# Engineering a nanobody against a 4'-phosphopantetheinyl transferase domain

The target is a bacterial 4'-phosphopantetheinyl transferase domain-containing protein.

Target sequence: MEILGVGTDIEIINSFRAKPYDGHKVLYNKIFSKAEISYCLNKNDSYASFAGKFCAKEAVIKAFKHTNLFDIISVEIINNANGEPEAFTNGNKLHCFLSISHTNDQALAFCVAYA

Starting nanobody, numbered sequentially along the chain: QVQLVESGGGLVQAGGSLRLSCAASRSILLLYDIGWYRQAPGKQRELVADIDVEGGTNYADSVKGRFTIARDNAKNTAYLQMNSLKPEDTAVYYCNARHVLKPGYQLWGQGTQVTVSS

Predicted structure:
């Protein structure tokens, strides 16, 4: 296994709460897929979930910087049967380890790309 | 690392037109509000035009009806179309990008000179 890159991102959850989905659908659809939006809206703290997935997308882009993966909408973060986040582009699973955490105030993600 | 590069400045006669471009190295325009500012010699930098991520625009009173801000997300570029130029429009014009979800995170270009001769 060869490590190709690492990426991390941290975000303030209140930035997402200040721009809620119902009033900012155009913004959210530029960032998140329909599946991601549906997932986050079904969580008890929807905006912690949105911030978490945003962090994950940013971390993935940073970890895959060598592959010209730069568009945040092109990265889709889907939770598997165990609830673990996995990253996809164009329906293909990216080869990376991905972890998401948050407090009440901030979300963080970490990504390690491998070959 | 996202960088902003302005272009399109120059010397133009009063009544003429220029189109300024602000190009980003990556998909910056998707998640950024974009503004054009200007600074004439001996004056403070002032907002000229602003366009948000949803396409909403705002203009300084001194340029309303003459200047149009636009964005082209596919080209990662924002534009300022400047028509009916006046000598008082002479300034260095700066592009600014402010991330809509990362408070305080913003970028500035290096500036491009616009000179309007009478």
């Amino acid at each position: 296994m060869e490590i190709l890159g690492v990426g991390t991102d941290i975000e303030i959850i209140n930035s997402f709460r200040a721009k809620p989905y119902d009033g900012h659908k155009v913004l959210y659809n530029k960032i998140f897929s329909k599946a991601e939006i549906s997932y986050c809206l079904n969580k008890n703290d929807s905006y912690a979930s949105f911030a978490g997935k945003f962090c994950a997308k940013e971390a993935v882009i940073k970890a895959f910087k060598h592959t010209n993966l730069f568009d945040i909408i092109s990265v889709e973060i889907i939770n598997n049967a165990n609830g673990e986040p996995e990253a996809f582009t164009n329906g293909n699973k990216l080869h990376c380890f991905l972890s998401i955490s948050h407090t009440n105030d901030q979300a963080l993600a970490f990504c390690v790309a491998y070959a | 690392q996202v960088q902003l590069v302005e272009s399109g400045g120059g010397l133009v006669q009063a009544g003429g037109s220029l189109r300024l471009s602000c190009a980003a190295s990556r998909s910056i325009l998707l998640l950024y509000d974009i503004g054009w500012y200007r600074q004439a010699p001996g004056k403070q930098r002032e907002l000229v035009a602003d366009i948000d991520v949803e396409g909403g625009t705002n203009y300084a009173d001194s340029v309303k009806g003459r200047f149009t801000i636009a964005r082209d997300n596919a080209k990662n570029t924002a534009y300022l179309q400047m028509n009916s130029l006046k000598p008082e429009d002479t300034a260095v014009y700066y592009c600014n990008a402010r991330h809509v979800l990362k408070p305080g995170y913003q970028l500035w270009g290096q500036g491009t000179q616009v000179t309007v001769s009478s």

All structures and effects described here are computed predictions, evaluated where the two proteins meet, rather than measurements.

## 1. Asp52 to Thr

Mutating Asp52 to Thr in the binder's CDR2 is expected to leave affinity about the same. Neither side chain makes a lasting contact with the target, so removing the charge probably matters little. The starting design remains the parent sequence, the best so far, from which each variant is made.

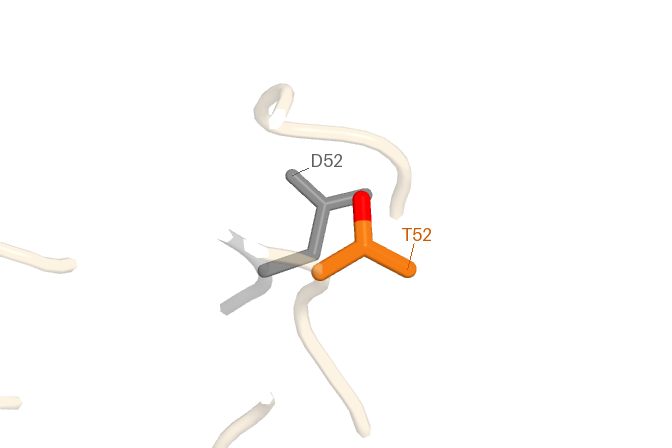
Asp52 to Thr, with the old side chain gray and the new one orange; target residues, blue in other close-ups, are too distant to appear. Dashes in these pictures mark polar contacts in a single prediction; some don't hold up in repeat predictions, and the text doesn't count them.

## 2. Gly55 to Glu

Gly55 to Glu, also in CDR2, has no appreciable effect on predicted affinity. The loop accommodates a charged side chain, but like the glycine it finds no consistent partner on the target. The mutation is not kept.

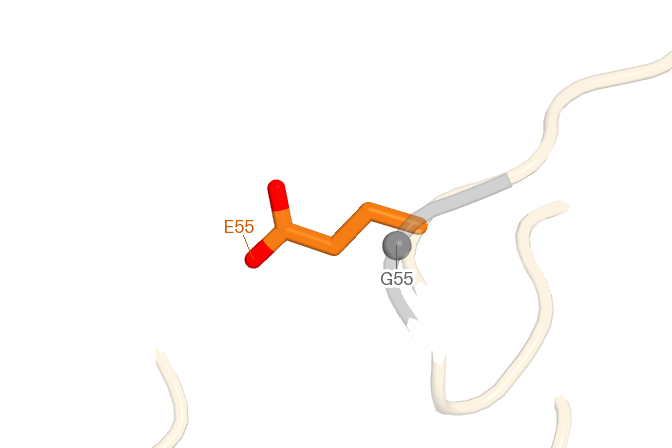
Gly55 to Glu, with no target residue near enough to show.

## 3. Arg26 to Ile

In CDR1, Arg26 to Ile is expected to make little difference to affinity. The arginine rests against target Phe70 and the isoleucine does not, which suggests that this contact is dispensable. The parent sequence stands.

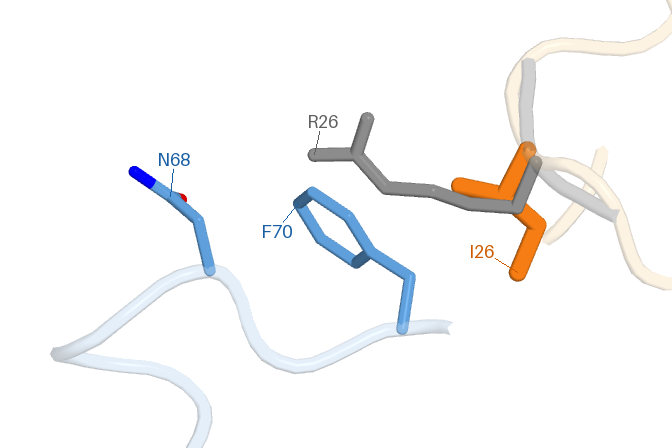
Arg26 to Ile beside target Asn68 and Phe70.

## 4. Leu31 to Asn, Glu54 to Asp and Lys102 to Arg

Combining Leu31 to Asn, Glu54 to Asp and Lys102 to Arg, one in each CDR, is expected to reduce affinity greatly. In the parent sequence, binder Leu31 sits against target Ile31, Phe54 and Ile72, while binder Glu54 only grazes the surface. Binder Lys102 forms salt bridges with target Asp9, Glu11 and Glu58. The variant cannot be placed reliably on the target and is dropped, without revealing which mutation is responsible.

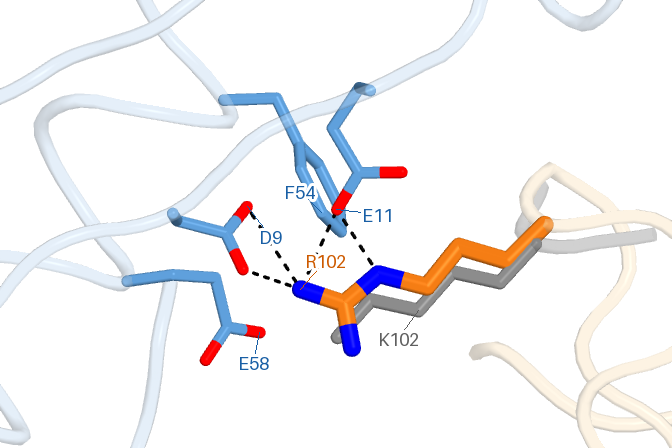
Lys102 to Arg with target Asp9, Glu11, Phe54 and Glu58.

## 5. Leu31 to Asn

On its own, Leu31 to Asn is expected to reduce affinity sharply, and again no dependable binding arrangement emerges. Asparagine is close to leucine in size, but its polar amide is probably a poor match for the hydrophobic patch of target Ile31, Phe54 and Ile72. This mutation would suffice to explain variant 4, although it does not show that the other two are harmless. The binder keeps Leu31.

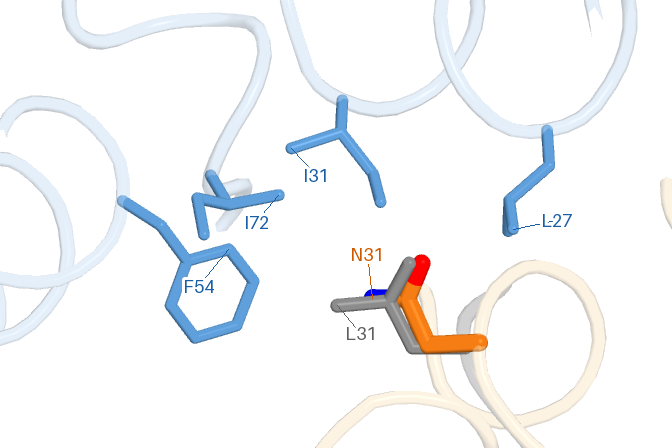
Leu31 to Asn among target Leu27, Ile31, Phe54 and Ile72.

## 6. Ser27 to Lys, Lys102 to Tyr and Pro103 to Ile

Ser27 to Lys, Lys102 to Tyr and Pro103 to Ile together bring a large expected reduction in affinity. Before mutation, Ser27 in CDR1 brushes target Phe70 and Asp71. In CDR3, Lys102 meets the target's acidic cluster and Pro103 lies against target Ile12 and Ser15. Losing both the charge and the rigid proline may unsettle CDR3, but the modelled complex is too uncertain to show this. The variant is discarded.

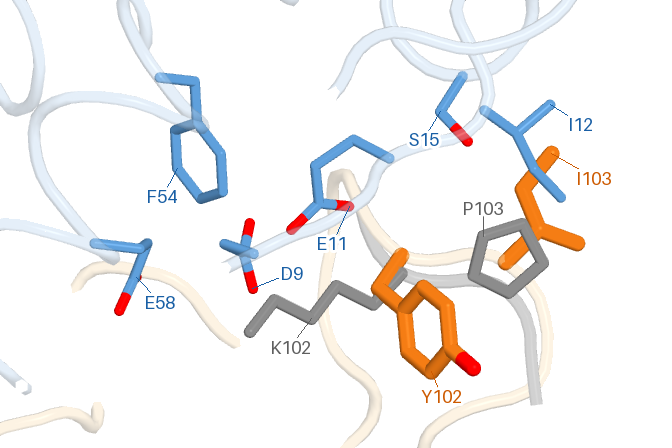
Lys102 to Tyr and Pro103 to Ile with target Asp9, Glu11, Ile12, Ser15, Phe54 and Glu58.

## 7. Glu54 to Asp, Gly55 to Glu and Leu101 to Phe

With Glu54 to Asp, Gly55 to Glu and Leu101 to Phe, expected affinity is essentially unchanged. In CDR3, Phe101 keeps leucine's backbone hydrogen bond to target Ser15 and its contacts with Phe16 and Phe54, and also reaches target Leu27 and Ile31. Binder Asp54 touches the target only lightly, and Glu55 stays free.

Losses elsewhere may offset the larger ring: binder Val100 leaves target Leu27, and binder Lys102 leaves target Phe54 and Glu58. The parent sequence is retained.

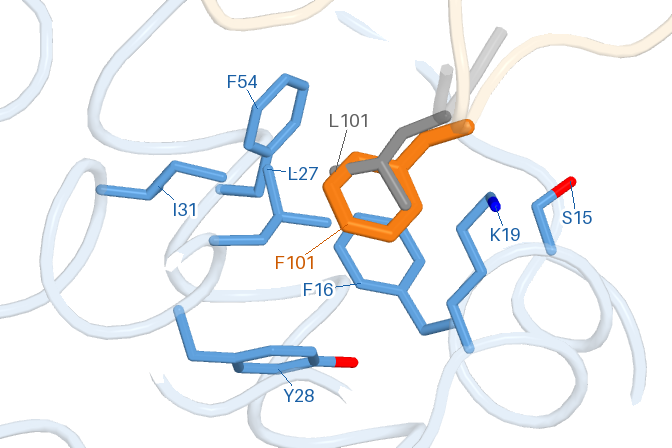
Leu101 to Phe among target Ser15, Phe16, Lys19, Leu27, Tyr28, Ile31 and Phe54.

## 8. Val53 to Lys and Pro103 to Tyr

Pairing Val53 to Lys with Pro103 to Tyr is expected to reduce affinity. In CDR2, Lys53 leans on target Leu27 but lacks valine's backbone hydrogen bond to target Lys30. Binder Tyr103 holds target Ile12 but gives up Ser15. Binder Leu31 also loses target Phe54, and binder Lys102 its salt bridge to Glu58. Either larger side chain might shift the fit, and neither is kept.

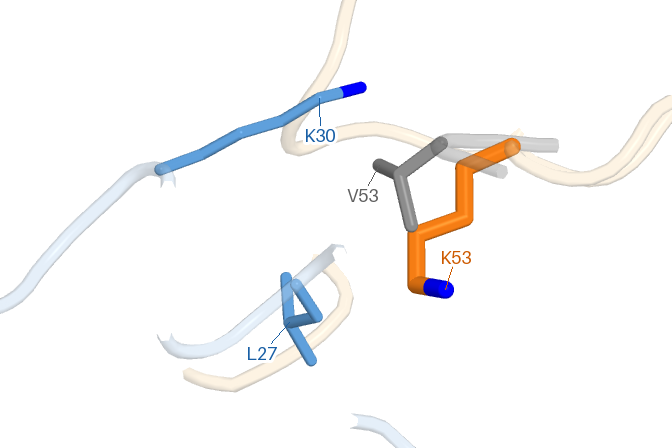
Val53 to Lys beside target Leu27 and Lys30.

## 9. Val100 to Met

Val100 to Met, in CDR3, reduces predicted affinity. Methionine preserves valine's contact with target Leu27 and adds one with Lys19, so the contacts do not explain the decline. Valine stays.

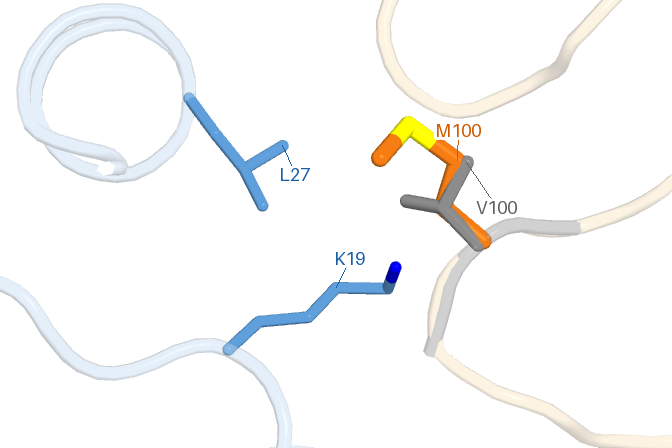
Val100 to Met beside target Lys19 and Leu27.

## 10. Leu30 to Val, Gly55 to Glu and Leu101 to Phe

The variant carrying Leu30 to Val, Gly55 to Glu and Leu101 to Phe is expected to enhance affinity and becomes the parent sequence. In CDR1, Val30 settles against target Lys30, which leucine only skimmed and binder Glu55 now brushes. Binder Phe101 extends leucine's packing to target Ser15, Leu27, Tyr28 and Ile31. Binder Val53 and Val100 gain target Leu27 and Lys19 respectively, while Lys102 again loses target Phe54 and Glu58.

An aromatic ring plausibly suits this largely hydrophobic pocket. However, variant 7 also carries Phe101 and Glu55, so the gain appears to depend on what occupies binder positions 30 or 54.

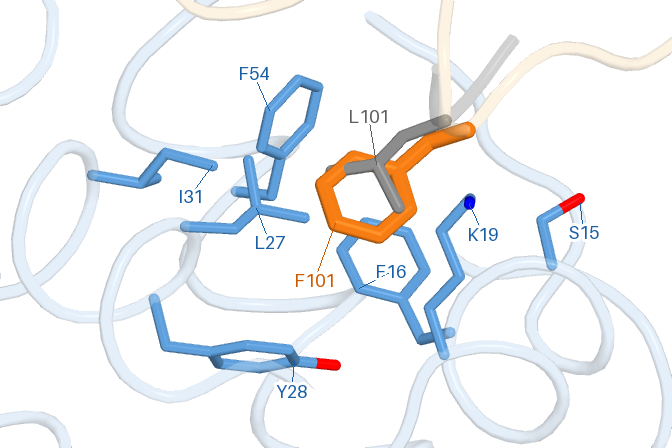
Leu101 to Phe with target Ser15, Phe16, Lys19, Leu27, Tyr28, Ile31 and Phe54.

## 11. Glu54 to Arg and Phe101 to Ile

When Glu54 to Arg accompanies Phe101 to Ile, a reduction in affinity is expected. In the current parent sequence, binder Glu54 lies against target Val26 and hydrogen bonds to the backbone of Leu27, whereas arginine does neither. Binder Ile101 fails to reach target Leu27 and Tyr28. Either loss could contribute, and the restored salt bridge from binder Lys102 to target Glu58 does not compensate. Both mutations are dropped.

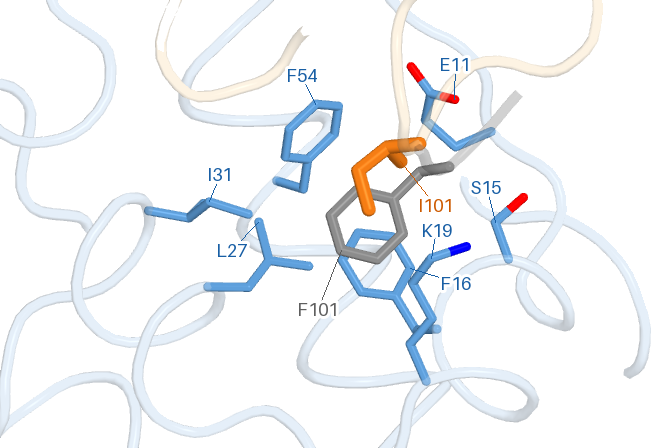
Phe101 to Ile among target Glu11, Ser15, Phe16, Lys19, Leu27, Ile31 and Phe54.

## 12. Ser27 to Thr

After Ser27 to Thr, affinity is expected to hold steady. The binder trades a hydrogen bond to target Asp71 for a packing contact with the same residue, apparently an even exchange. Serine is retained.

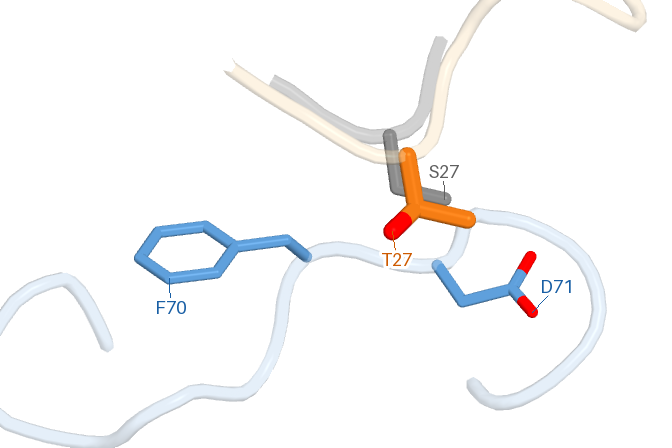
Ser27 to Thr beside target Phe70 and Asp71.

## 13. Val53 to Gly

Val53 to Gly is expected to enhance affinity. Glycine gives up valine's contact with target Leu27 but keeps the backbone hydrogen bond to Lys30. Meanwhile, binder Glu54 gains a hydrogen bond to the backbone of target Val26, binder Glu55 forms a salt bridge with target Lys30, and binder Leu31 engages target Ile72. Removing the side chain may give CDR2 the room or flexibility to seat its neighbours better. Gly53 is carried forward.

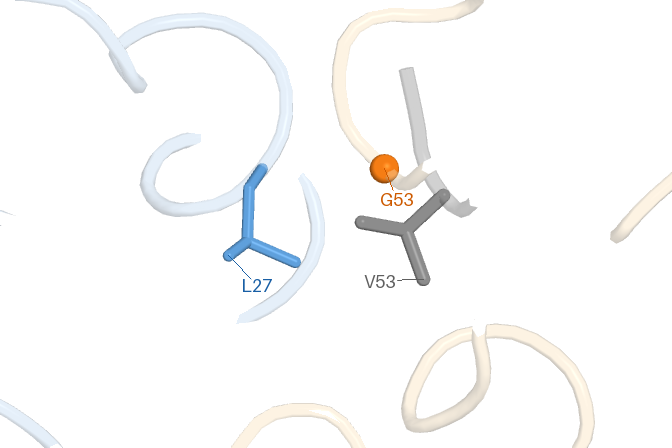
Val53 to Gly beside target Leu27.

## 14. Glu54 to Arg and Pro103 to Lys

Together, Glu54 to Arg and Pro103 to Lys are expected to reduce affinity severely. Binder Arg54 hydrogen bonds to the backbone of target Gly23 but abandons glutamate's contacts with His24, Val26 and Leu27. Binder Gly53 and Glu55 also lose their bonds to target Lys30. Binder Lys103, like the proline here, only skims target Ser15. The disruption centres on CDR2, which suggests a role for the arginine without isolating it. The parent sequence is unchanged.

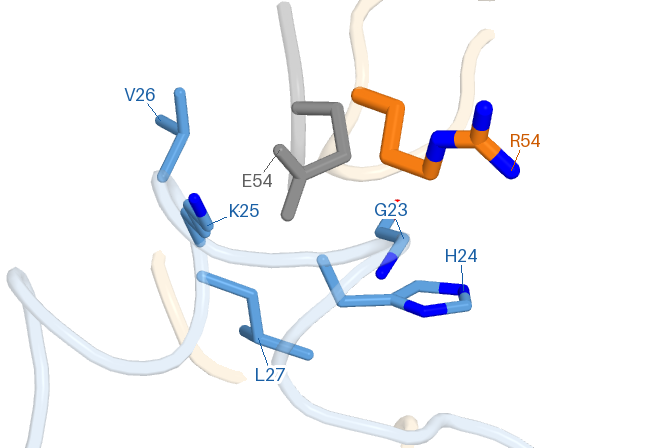
Glu54 to Arg alongside target Gly23, His24, Lys25, Val26 and Leu27.

## 15. Ser27 to Ile, Glu54 to Asn and Lys102 to Thr

Ser27 to Ile, Glu54 to Asn and Lys102 to Thr leave expected affinity much as it was. Binder Asn54 preserves the hydrogen bonds to the backbone of target Val26 and Leu27 and adds one to Gly23. Binder Ile27 loses serine's faint contacts, Thr102 forfeits the salt bridge to target Glu11, and Phe101 slips off target Tyr28. The charges at binder positions 54 and 102 thus seem nonessential, though gains and losses may cancel. The variant is not adopted.

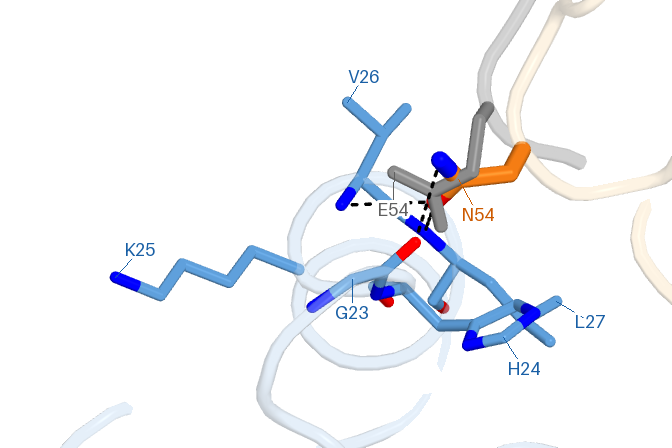
Glu54 to Asn alongside target Gly23, His24, Lys25, Val26 and Leu27.

## 16. Ile28 to Glu

The CDR1 mutation Ile28 to Glu is expected to enhance affinity and joins the parent sequence. Isoleucine has no stable partner, while the glutamate lies near target Glu58, where like charges would ordinarily repel. These contacts do not account for the gain.

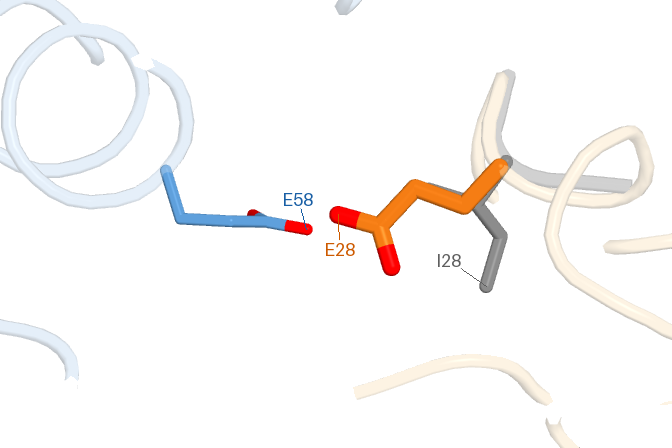
Ile28 to Glu near target Glu58.

## 17. Tyr32 to Phe and Glu54 to Asp

With Tyr32 to Phe and Glu54 to Asp, enhanced affinity is expected, and both are kept. Neither aromatic residue at position 32 in CDR1 engages the target consistently. Binder Asp54 retains glutamate's contacts, including the hydrogen bonds to the backbone of target Val26 and Leu27, and adds a hydrogen bond to His24. The shorter side chain may place its carboxylate more favorably, although an indirect contribution from Phe32 cannot be excluded.

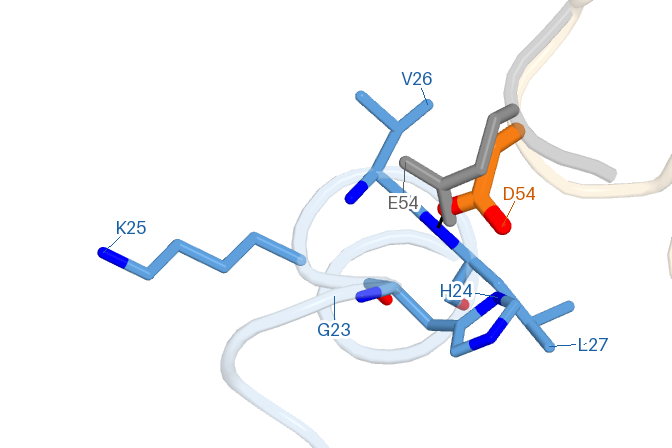
Glu54 to Asp alongside target Gly23, His24, Lys25, Val26 and Leu27.

## The final design

Variant 17 is the best overall, with a confidently modelled interface and an expected affinity far above that of the starting design. It carries Ile28 to Glu, Leu30 to Val, Tyr32 to Phe, Val53 to Gly, Glu54 to Asp, Gly55 to Glu and Leu101 to Phe.

Final sequence: QVQLVESGGGLVQAGGSLRLSCAASRSELVLFDIGWYRQAPGKQRELVADIDGDEGTNYADSVKGRFTIARDNAKNTAYLQMNSLKPEDTAVYYCNARHVFKPGYQLWGQGTQVTVSS

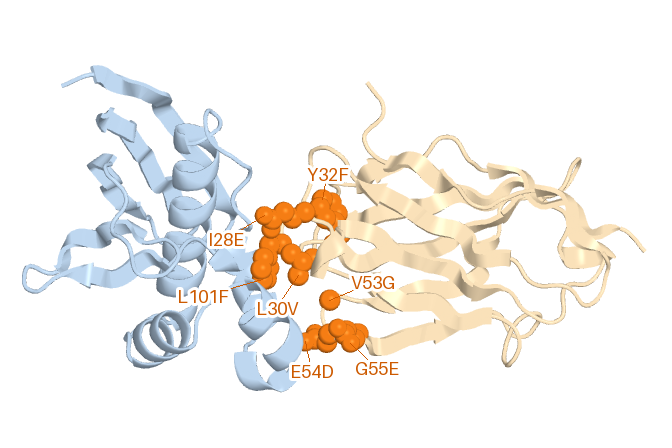
The final complex, with the target pale blue, the binder pale orange and the side chains that differ from the start as orange spheres.

## What the target asks of a binder

The predictions favor hydrophobic anchors at binder positions 31 and 101. Leucine at 31 covers target Ile31, Phe54 and Ile72, while phenylalanine at 101 fills the adjoining pocket around target Phe16, Leu27 and Tyr28, though its benefit is never isolated. Valines at binder positions 30 and 100 provide flanking contacts.

In CDR2, they favor glycine at 53, a hydrogen bond acceptor such as aspartate at 54 facing the backbone of target Val26 and Leu27, and glutamate at 55 to pair with target Lys30. Glutamate is also preferred to isoleucine at binder position 28, for uncertain reasons: in the final model it hydrogen bonds to the backbone of target Ile72 but sits beside the like-charged Asp71. Binder Lys102 complements target Asp9 and Glu11, yet threonine is tolerated there in one combination.

The predictions argue against asparagine at binder position 31 and methionine at 100. Arginine at 54, lysine at 53 and replacements for Pro103 also appear unfavorable, although that evidence comes only from combined mutations.